Biochemist: The target is cobalamin adenosyltransferase from Pseudomonadota: MATLSLTDARARIDRAIAAAEALNVACSIAVVGPTGDLVSFVRQDTAMSGSAELAINKAFTAQIFNTRTDALATLAQPGAELFGIQHSHGGRIVVFGGGVPIRFEGETIGAIGVSGGSVAEDVAIAEAGAVQMLGRSRTG

The starting nanobody is: QLQLVESGGGLVQAGGSMRLSCAASRNIAKLVMGWHRQAPGKQRELVAKILGDYPYYADSVKGRFTISRDNTKNTVYLQMNSLKVEDTAVYYCAALSTSEGLVYWGQGTQVTVSS

In silico complex, binder last:
Amino acid sequence: MATLSLTDARARIDRAIAAAEALNVACSIAVVGPTGDLVSFVRQDTAMSGSAELAINKAFTAQIFNTRTDALATLAQPGAELFGIQHSHGGRIVVFGGGVPIRFEGETIGAIGVSGGSVAEDVAIAEAGAVQMLGRSRTG
Amino acid sequence: QLQLVESGGGLVQAGGSMRLSCAASRNIAKLVMGWHRQAPGKQRELVAKILGDYPYYADSVKGRFTISRDNTKNTVYLQMNSLKVEDTAVYYCAALSTSEGLVYWGQGTQVTVSS
Repeated sequence: MATLSLTDARARIDRAIAAAEALNVACSIAVVGPTGDLVSFVRQDTAMSGSAELAINKAFTAQIFNTRTDALATLAQPGAELFGIQHSHGGRIVVFGGGVPIRFEGETIGAIGVSGGSVAEDVAIAEAGAVQMLGRSRTG
Repeated sequence: QLQLVESGGGLVQAGGSMRLSCAASRNIAKLVMGWHRQAPGKQRELVAKILGDYPYYADSVKGRFTISRDNTKNTVYLQMNSLKVEDTAVYYCAALSTSEGLVYWGQGTQVTVSS
């Protein structure tokens, strides 16, 4: 059974950090497992303190709805079907980009959330950390 | 897998202009492209990047430098105008591939601005 190990989560955070450095963005990065529970979290030294909870909530949202958080944005606009969804789960649902499901062999095994740059930067960083690992194992 | 080769660097007098080029070994249309620089004894810093269609510039170069790209030539450019001695650095091209989760770096080109 495919699971999201701490080793895998940390490797994904390292990829996200490399992307953030290439974009000159200081951010918080969170990885959650299949239940939406936090597995690993980092906050880069100059990331705004507001980025920490937001990164965690982006990862949580992406996992429990099995969708990118930018995909929820249009559905959550006033007048749209899911307007108000951000109030669900005690206000933890994030309806803008930066949360991305982590998939392995077609299954969602967790999610990554990033906050600290523009929404577009957060999305690019999260995508870099969410890349599917095709048949490879990680050691060390 | 992706090679980035910078060119166009050299010696220029303060107030002058220079254009750097970065040739990529494959299509760059879906990559996040950028320029960084590293002066002696300093940390590498972002100079400019293109994310989607939107350029970003470090405060120190705004209004003087312009980043652009030509996807048909797989090439990214940095036009540098009104050069200052403090612009002296090795300039690196960088590419972020979000589909691979990888960052690629060029070998760098030296830019020296003399007073």

How does it sit?

Structural biologist: Every structure and outcome here is a prediction, not a measurement. Numbering runs sequentially along each chain rather than by an antibody scheme.

The nanobody covers two mostly helical stretches of the target. On one, binder V32, K49 and L96 surround target L23, while binder H36 and V103 meet target A22 and binder L46 lies against target N24. On the other, binder L51 and T98 rest on the surface running from target A120 to E127.

Biochemist: I'm worried L96I might wreck binding. Should I be?

Structural biologist: L96, in CDR3, nestles against target A19 and L23. Yes, binding is predicted to worsen sharply, and the candidate has no reliable placement. Isoleucine branches closer to the backbone than leucine, which may spoil the fit despite their similar chemistry.

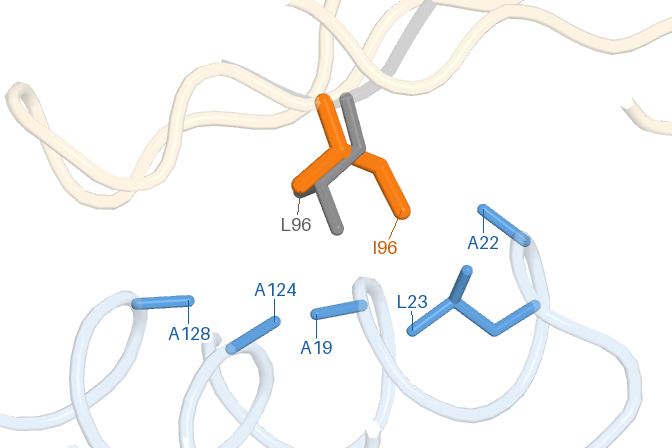
L96I is shown near target A19 and L23, with the old side chain gray, the new one orange and target residues blue. In every panel, a dashed line is a polar contact in that particular model; the description keeps to bonds found in a majority of the models.

Biochemist: If you paired L96I with E100Y, what would you anticipate?

Structural biologist: Besides L96's contacts with target A19 and L23, this involves a backbone hydrogen bond from CDR3's E100 to target R15. I'd expect a steep decline from the start. No clear pose emerges, so tyrosine apparently cannot rescue L96I, though its own effect is unknown.

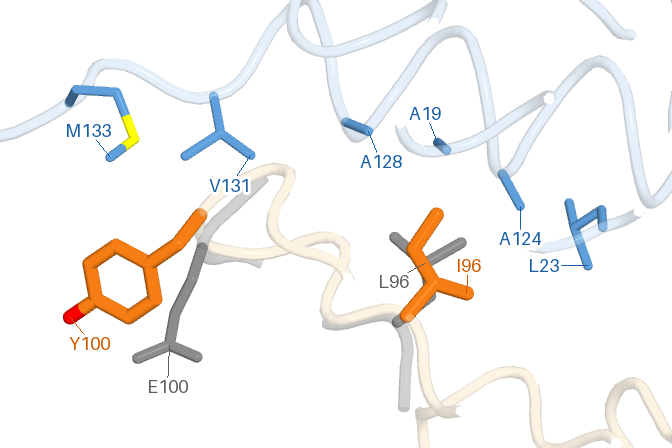
L96I and E100Y appear with target A19, L23, V131 and M133.

Biochemist: Gain, loss or no change from L51M?

Structural biologist: L51, in CDR2, leans on target A120 and E121. A large predicted gain, making this the running best. Methionine touches the same residues, so the contacts alone don't explain it. Perhaps its flexible, unbranched chain settles better over the alanine and the nonpolar part of the glutamate.

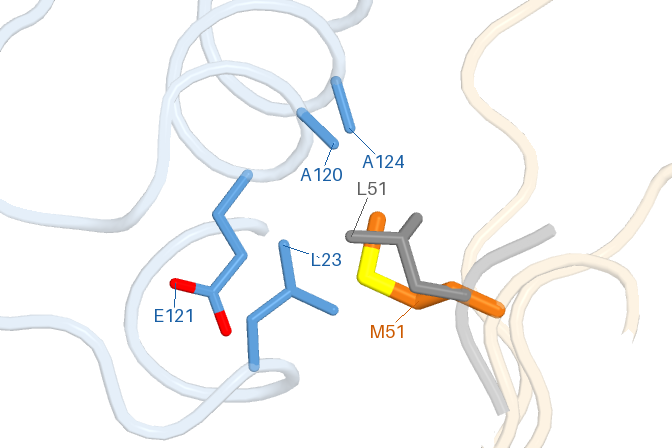
L51M is shown beside target A120 and E121.

Biochemist: With M51 carried forward, should I worry about G101F plus V103Y?

Structural biologist: Both are in CDR3, where G101 grazes target R15, A128 and V131, and V103 sits against target A18 and A22. Yes, predicted binding is much worse, with no dependable pose. The rings may crowd a close approach to the helices, but either change could be responsible.

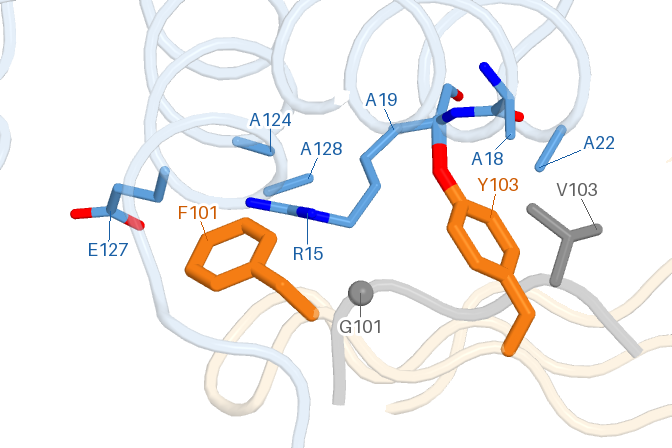
G101F and V103Y appear with target R15, A18, A22 and A128.

Biochemist: What would you anticipate from T98Q?

Structural biologist: In the running best, CDR3's T98 rests on target A124. I'd expect a large decline. Glutamine keeps that contact and hydrogen bonds to target E127, so the contacts don't account for the loss. An exposed hydrogen bond competes with water and may not repay immobilizing a longer side chain.

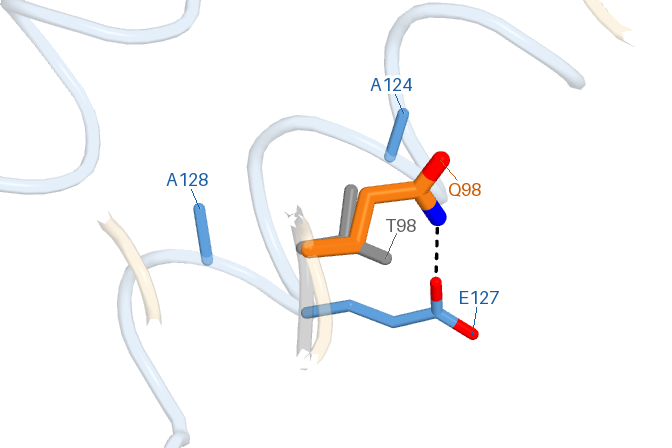
T98Q is shown beside target A124, E127 and A128.

Biochemist: Gain, loss or no change from T98K with V103W?

Structural biologist: T98 covers target A124, and V103 covers target A18 and A22. A heavy predicted loss, without a convincing placement. Lysine could in principle pair with target E127, but both changes put larger side chains against alanines, where space may be limited. Their effects can't be separated.

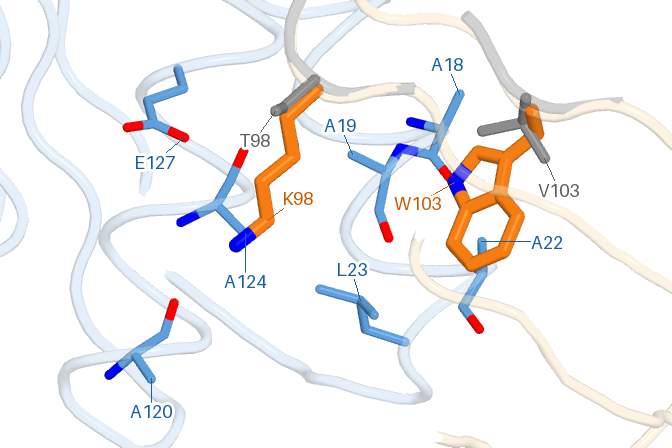
T98K and V103W are overlaid on the running best's pose near target A18, A22, A124 and E127.

Biochemist: I'm worried V32L with K49Q might hurt binding. Should I be?

Structural biologist: V32, in CDR1, touches target L23. K49, in CDR2, also lies against that leucine, hydrogen bonds to its backbone and forms a salt bridge with target E121. Yes, binding is predicted to fall markedly, and the pose is uncertain. Glutamine lacks the charge for that bridge, a plausible cause, although the larger leucine could contribute.

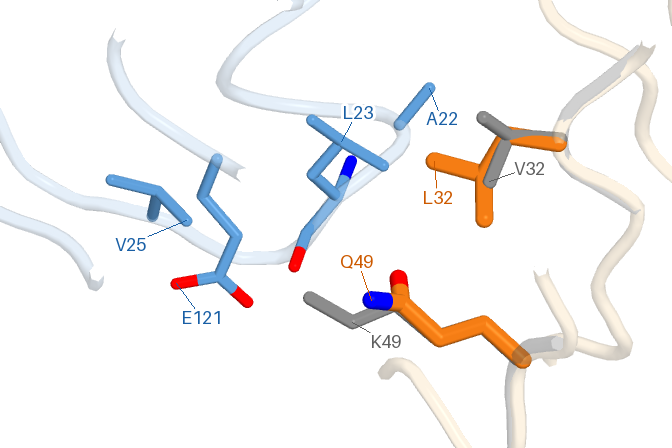
V32L and K49Q are overlaid on the running best's pose near target L23 and E121.

Biochemist: If you tried T98V with G101Y, what would you expect?

Structural biologist: T98 meets target A124, while G101 only brushes target R15, A128 and V131. A large computed decline, with no trustworthy pose. Valine keeps threonine's shape but loses its hydroxyl, and tyrosine adds bulk where there was no side chain. Either might matter.

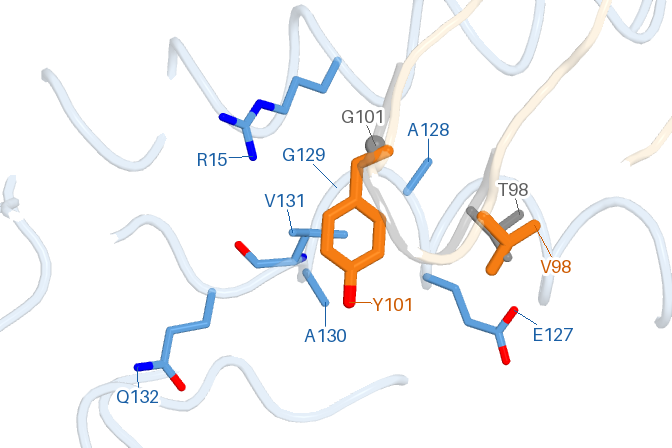
T98V and G101Y are overlaid on the running best's pose near target R15, E127, A128 and V131.

Biochemist: Gain, loss or no change from L96F?

Structural biologist: This replaces the leucine against target A19 and L23. A large predicted loss, and the candidate finds no settled position. Phenylalanine is hydrophobic too, so the site seems to demand a particular shape, which a broad, rigid ring may not supply.

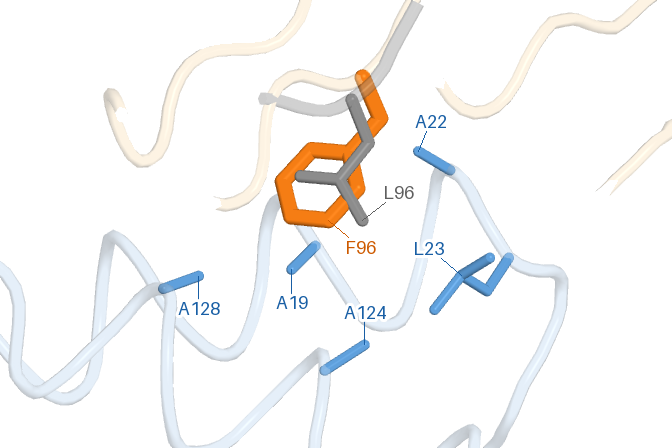
L96F is shown among target A19, A22 and L23.

Biochemist: Should I worry about L96I now that M51 is present?

Structural biologist: L96 still lies against target A19 and L23 in the running best. Yes, predicted binding is far worse. This time there is a pose to read: I96 touches target A22 and L23 but leaves A19, and binder V32 loses its contact with target L23. Moving one branch seems to disturb the neighboring packing too.

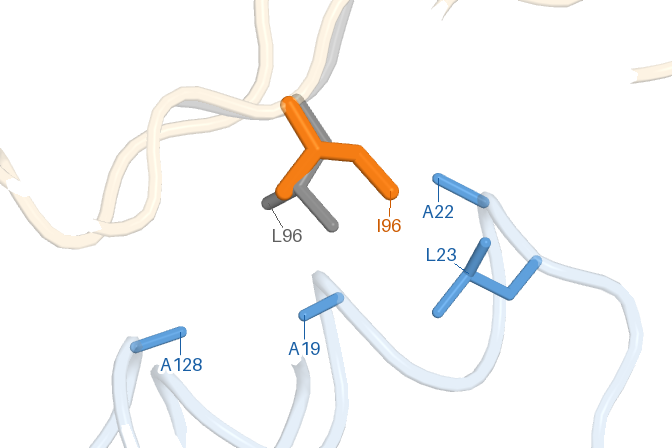
L96I appears with target A19, A22, L23 and A128.

Biochemist: What outcome would you anticipate from G101E?

Structural biologist: G101 makes only glancing contact with target R15, A128 and V131. I'd expect a steep decline. No reliable pose appears, despite the nearby arginine's opposite charge. Glycine may be needed for its small size or its backbone freedom, which would also fit the candidates carrying aromatic rings here.

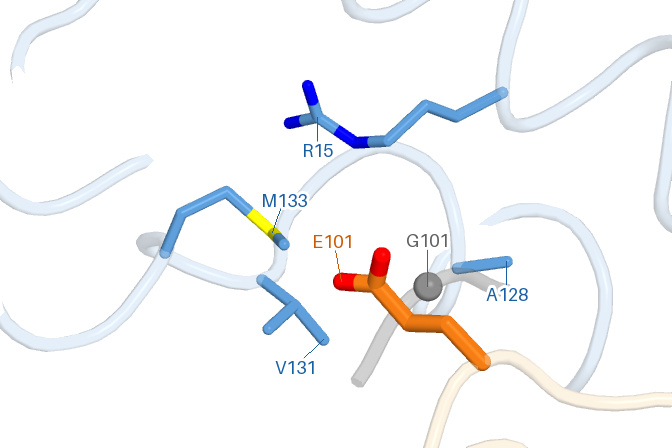
G101E is shown near target R15, A128 and V131.

Biochemist: Gain, loss or no change from L31S with T98L?

Structural biologist: L31, in CDR1, has no consistent target contact, and T98 rests on target A124. A large predicted loss. S31 stays unengaged and L98 still meets target A124, so the contacts offer little explanation. Every candidate replacing T98 fares poorly, suggesting that a small polar residue suits it, but only T98Q isolates that position.

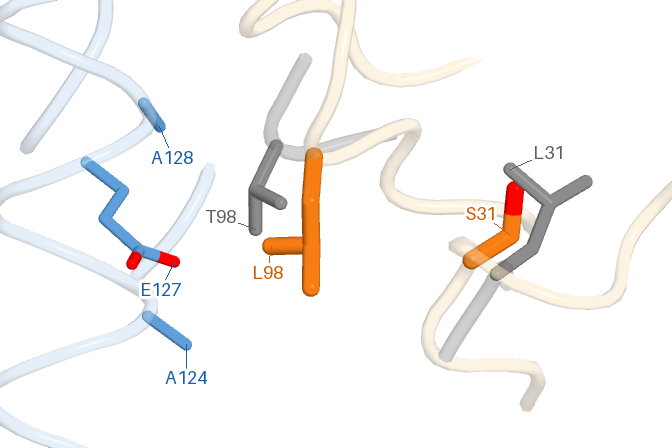
L31S and T98L appear with target A124, E127 and A128.

Biochemist: I'm worried S99G might weaken binding. Should I be?

Structural biologist: S99, in CDR3, just skims target V131. Yes, binding is predicted to worsen greatly. Glycine keeps that faint contact, so the cause may lie within the loop, perhaps in added flexibility.

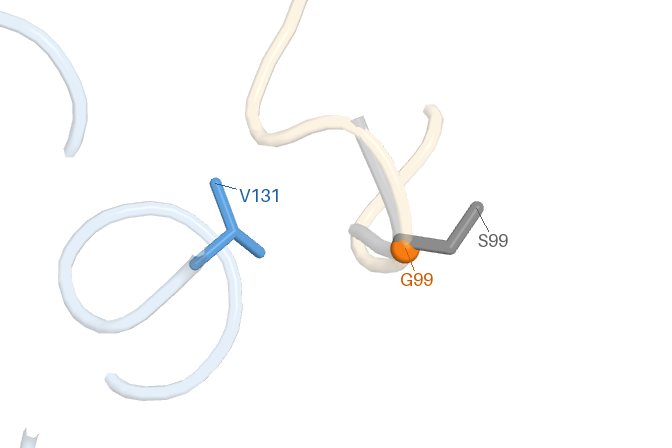
S99G is shown beside target V131.

Biochemist: And if you tried S99M?

Structural biologist: Starting from the same light touch on target V131, I'd expect a large decline. Methionine reaches that valine no more firmly. Since shrinking and enlarging the side chain both hurt, serine's hydroxyl may help shape CDR3, though the contacts don't establish this.

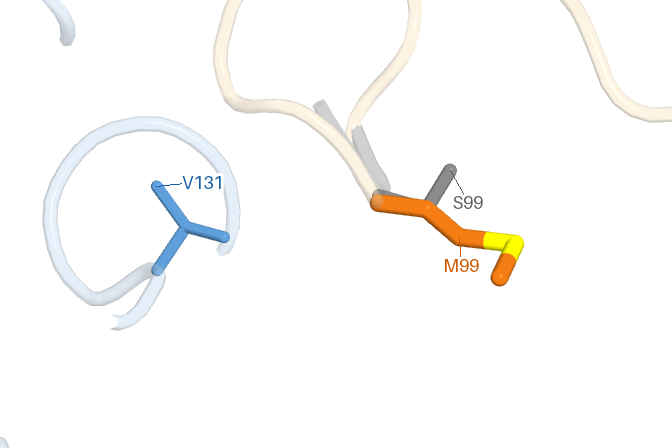
S99M is shown beside target V131.

Biochemist: Gain, loss or no change from V32I with Y54K?

Structural biologist: V32 sits against target L23, while Y54, in CDR2, has no lasting target contact. A predicted gain, and both changes join the running best. I32 still meets target L23, and K54 remains unengaged. Isoleucine's extra carbon may fill space more snugly, or lysine may complement the target's acidic residues from a distance. Neither change can take sole credit.

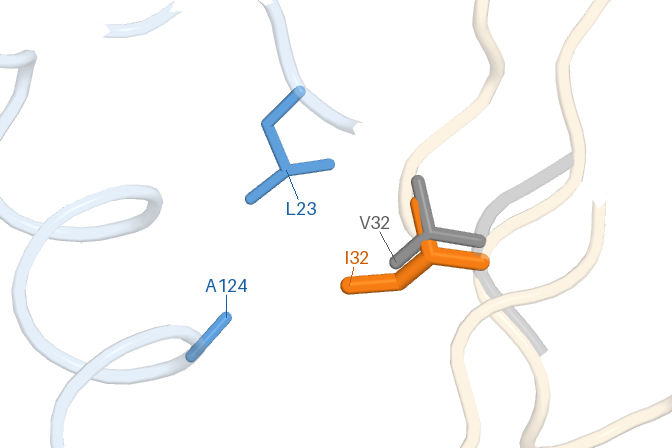
V32I is shown with target L23 and A124.

Biochemist: Which candidate is best overall?

Structural biologist: The one combining V32I, L51M and Y54K, predicted to bind far better than the start: QLQLVESGGGLVQAGGSMRLSCAASRNIAKLIMGWHRQAPGKQRELVAKIMGDKPYYADSVKGRFTISRDNTKNTVYLQMNSLKVEDTAVYYCAALSTSEGLVYWGQGTQVTVSS

Its confidently modelled interface keeps the starting contacts and adds hydrogen bonds from binder T98 to target E127 and from binder G101's backbone to target R15.

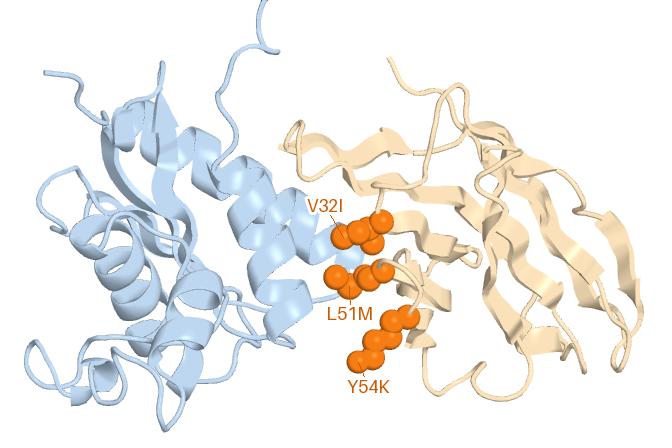
The whole final complex shows the target in pale blue and the binder in pale orange, with side chains that differ from the start as orange spheres.

Biochemist: So what does this target want from a binder?

Structural biologist: The predictions favor closely fitted aliphatic side chains around target L23: leucine at binder position 96 and isoleucine at 32, at least alongside K54. They favor flexible methionine at 51 over target A120 and E121, with binder K49 supplying positive charge and linking the two stretches. Binder H36 and L46 hold target A22 and N24, though no candidate varies them.

In CDR3, they favor keeping the compact T98, S99, G101 and V103, with the loop's backbone meeting target R15. They argue against isoleucine or phenylalanine at 96, glycine at 99, and added bulk at those compact positions, even when it offers a hydrogen bond or a complementary charge.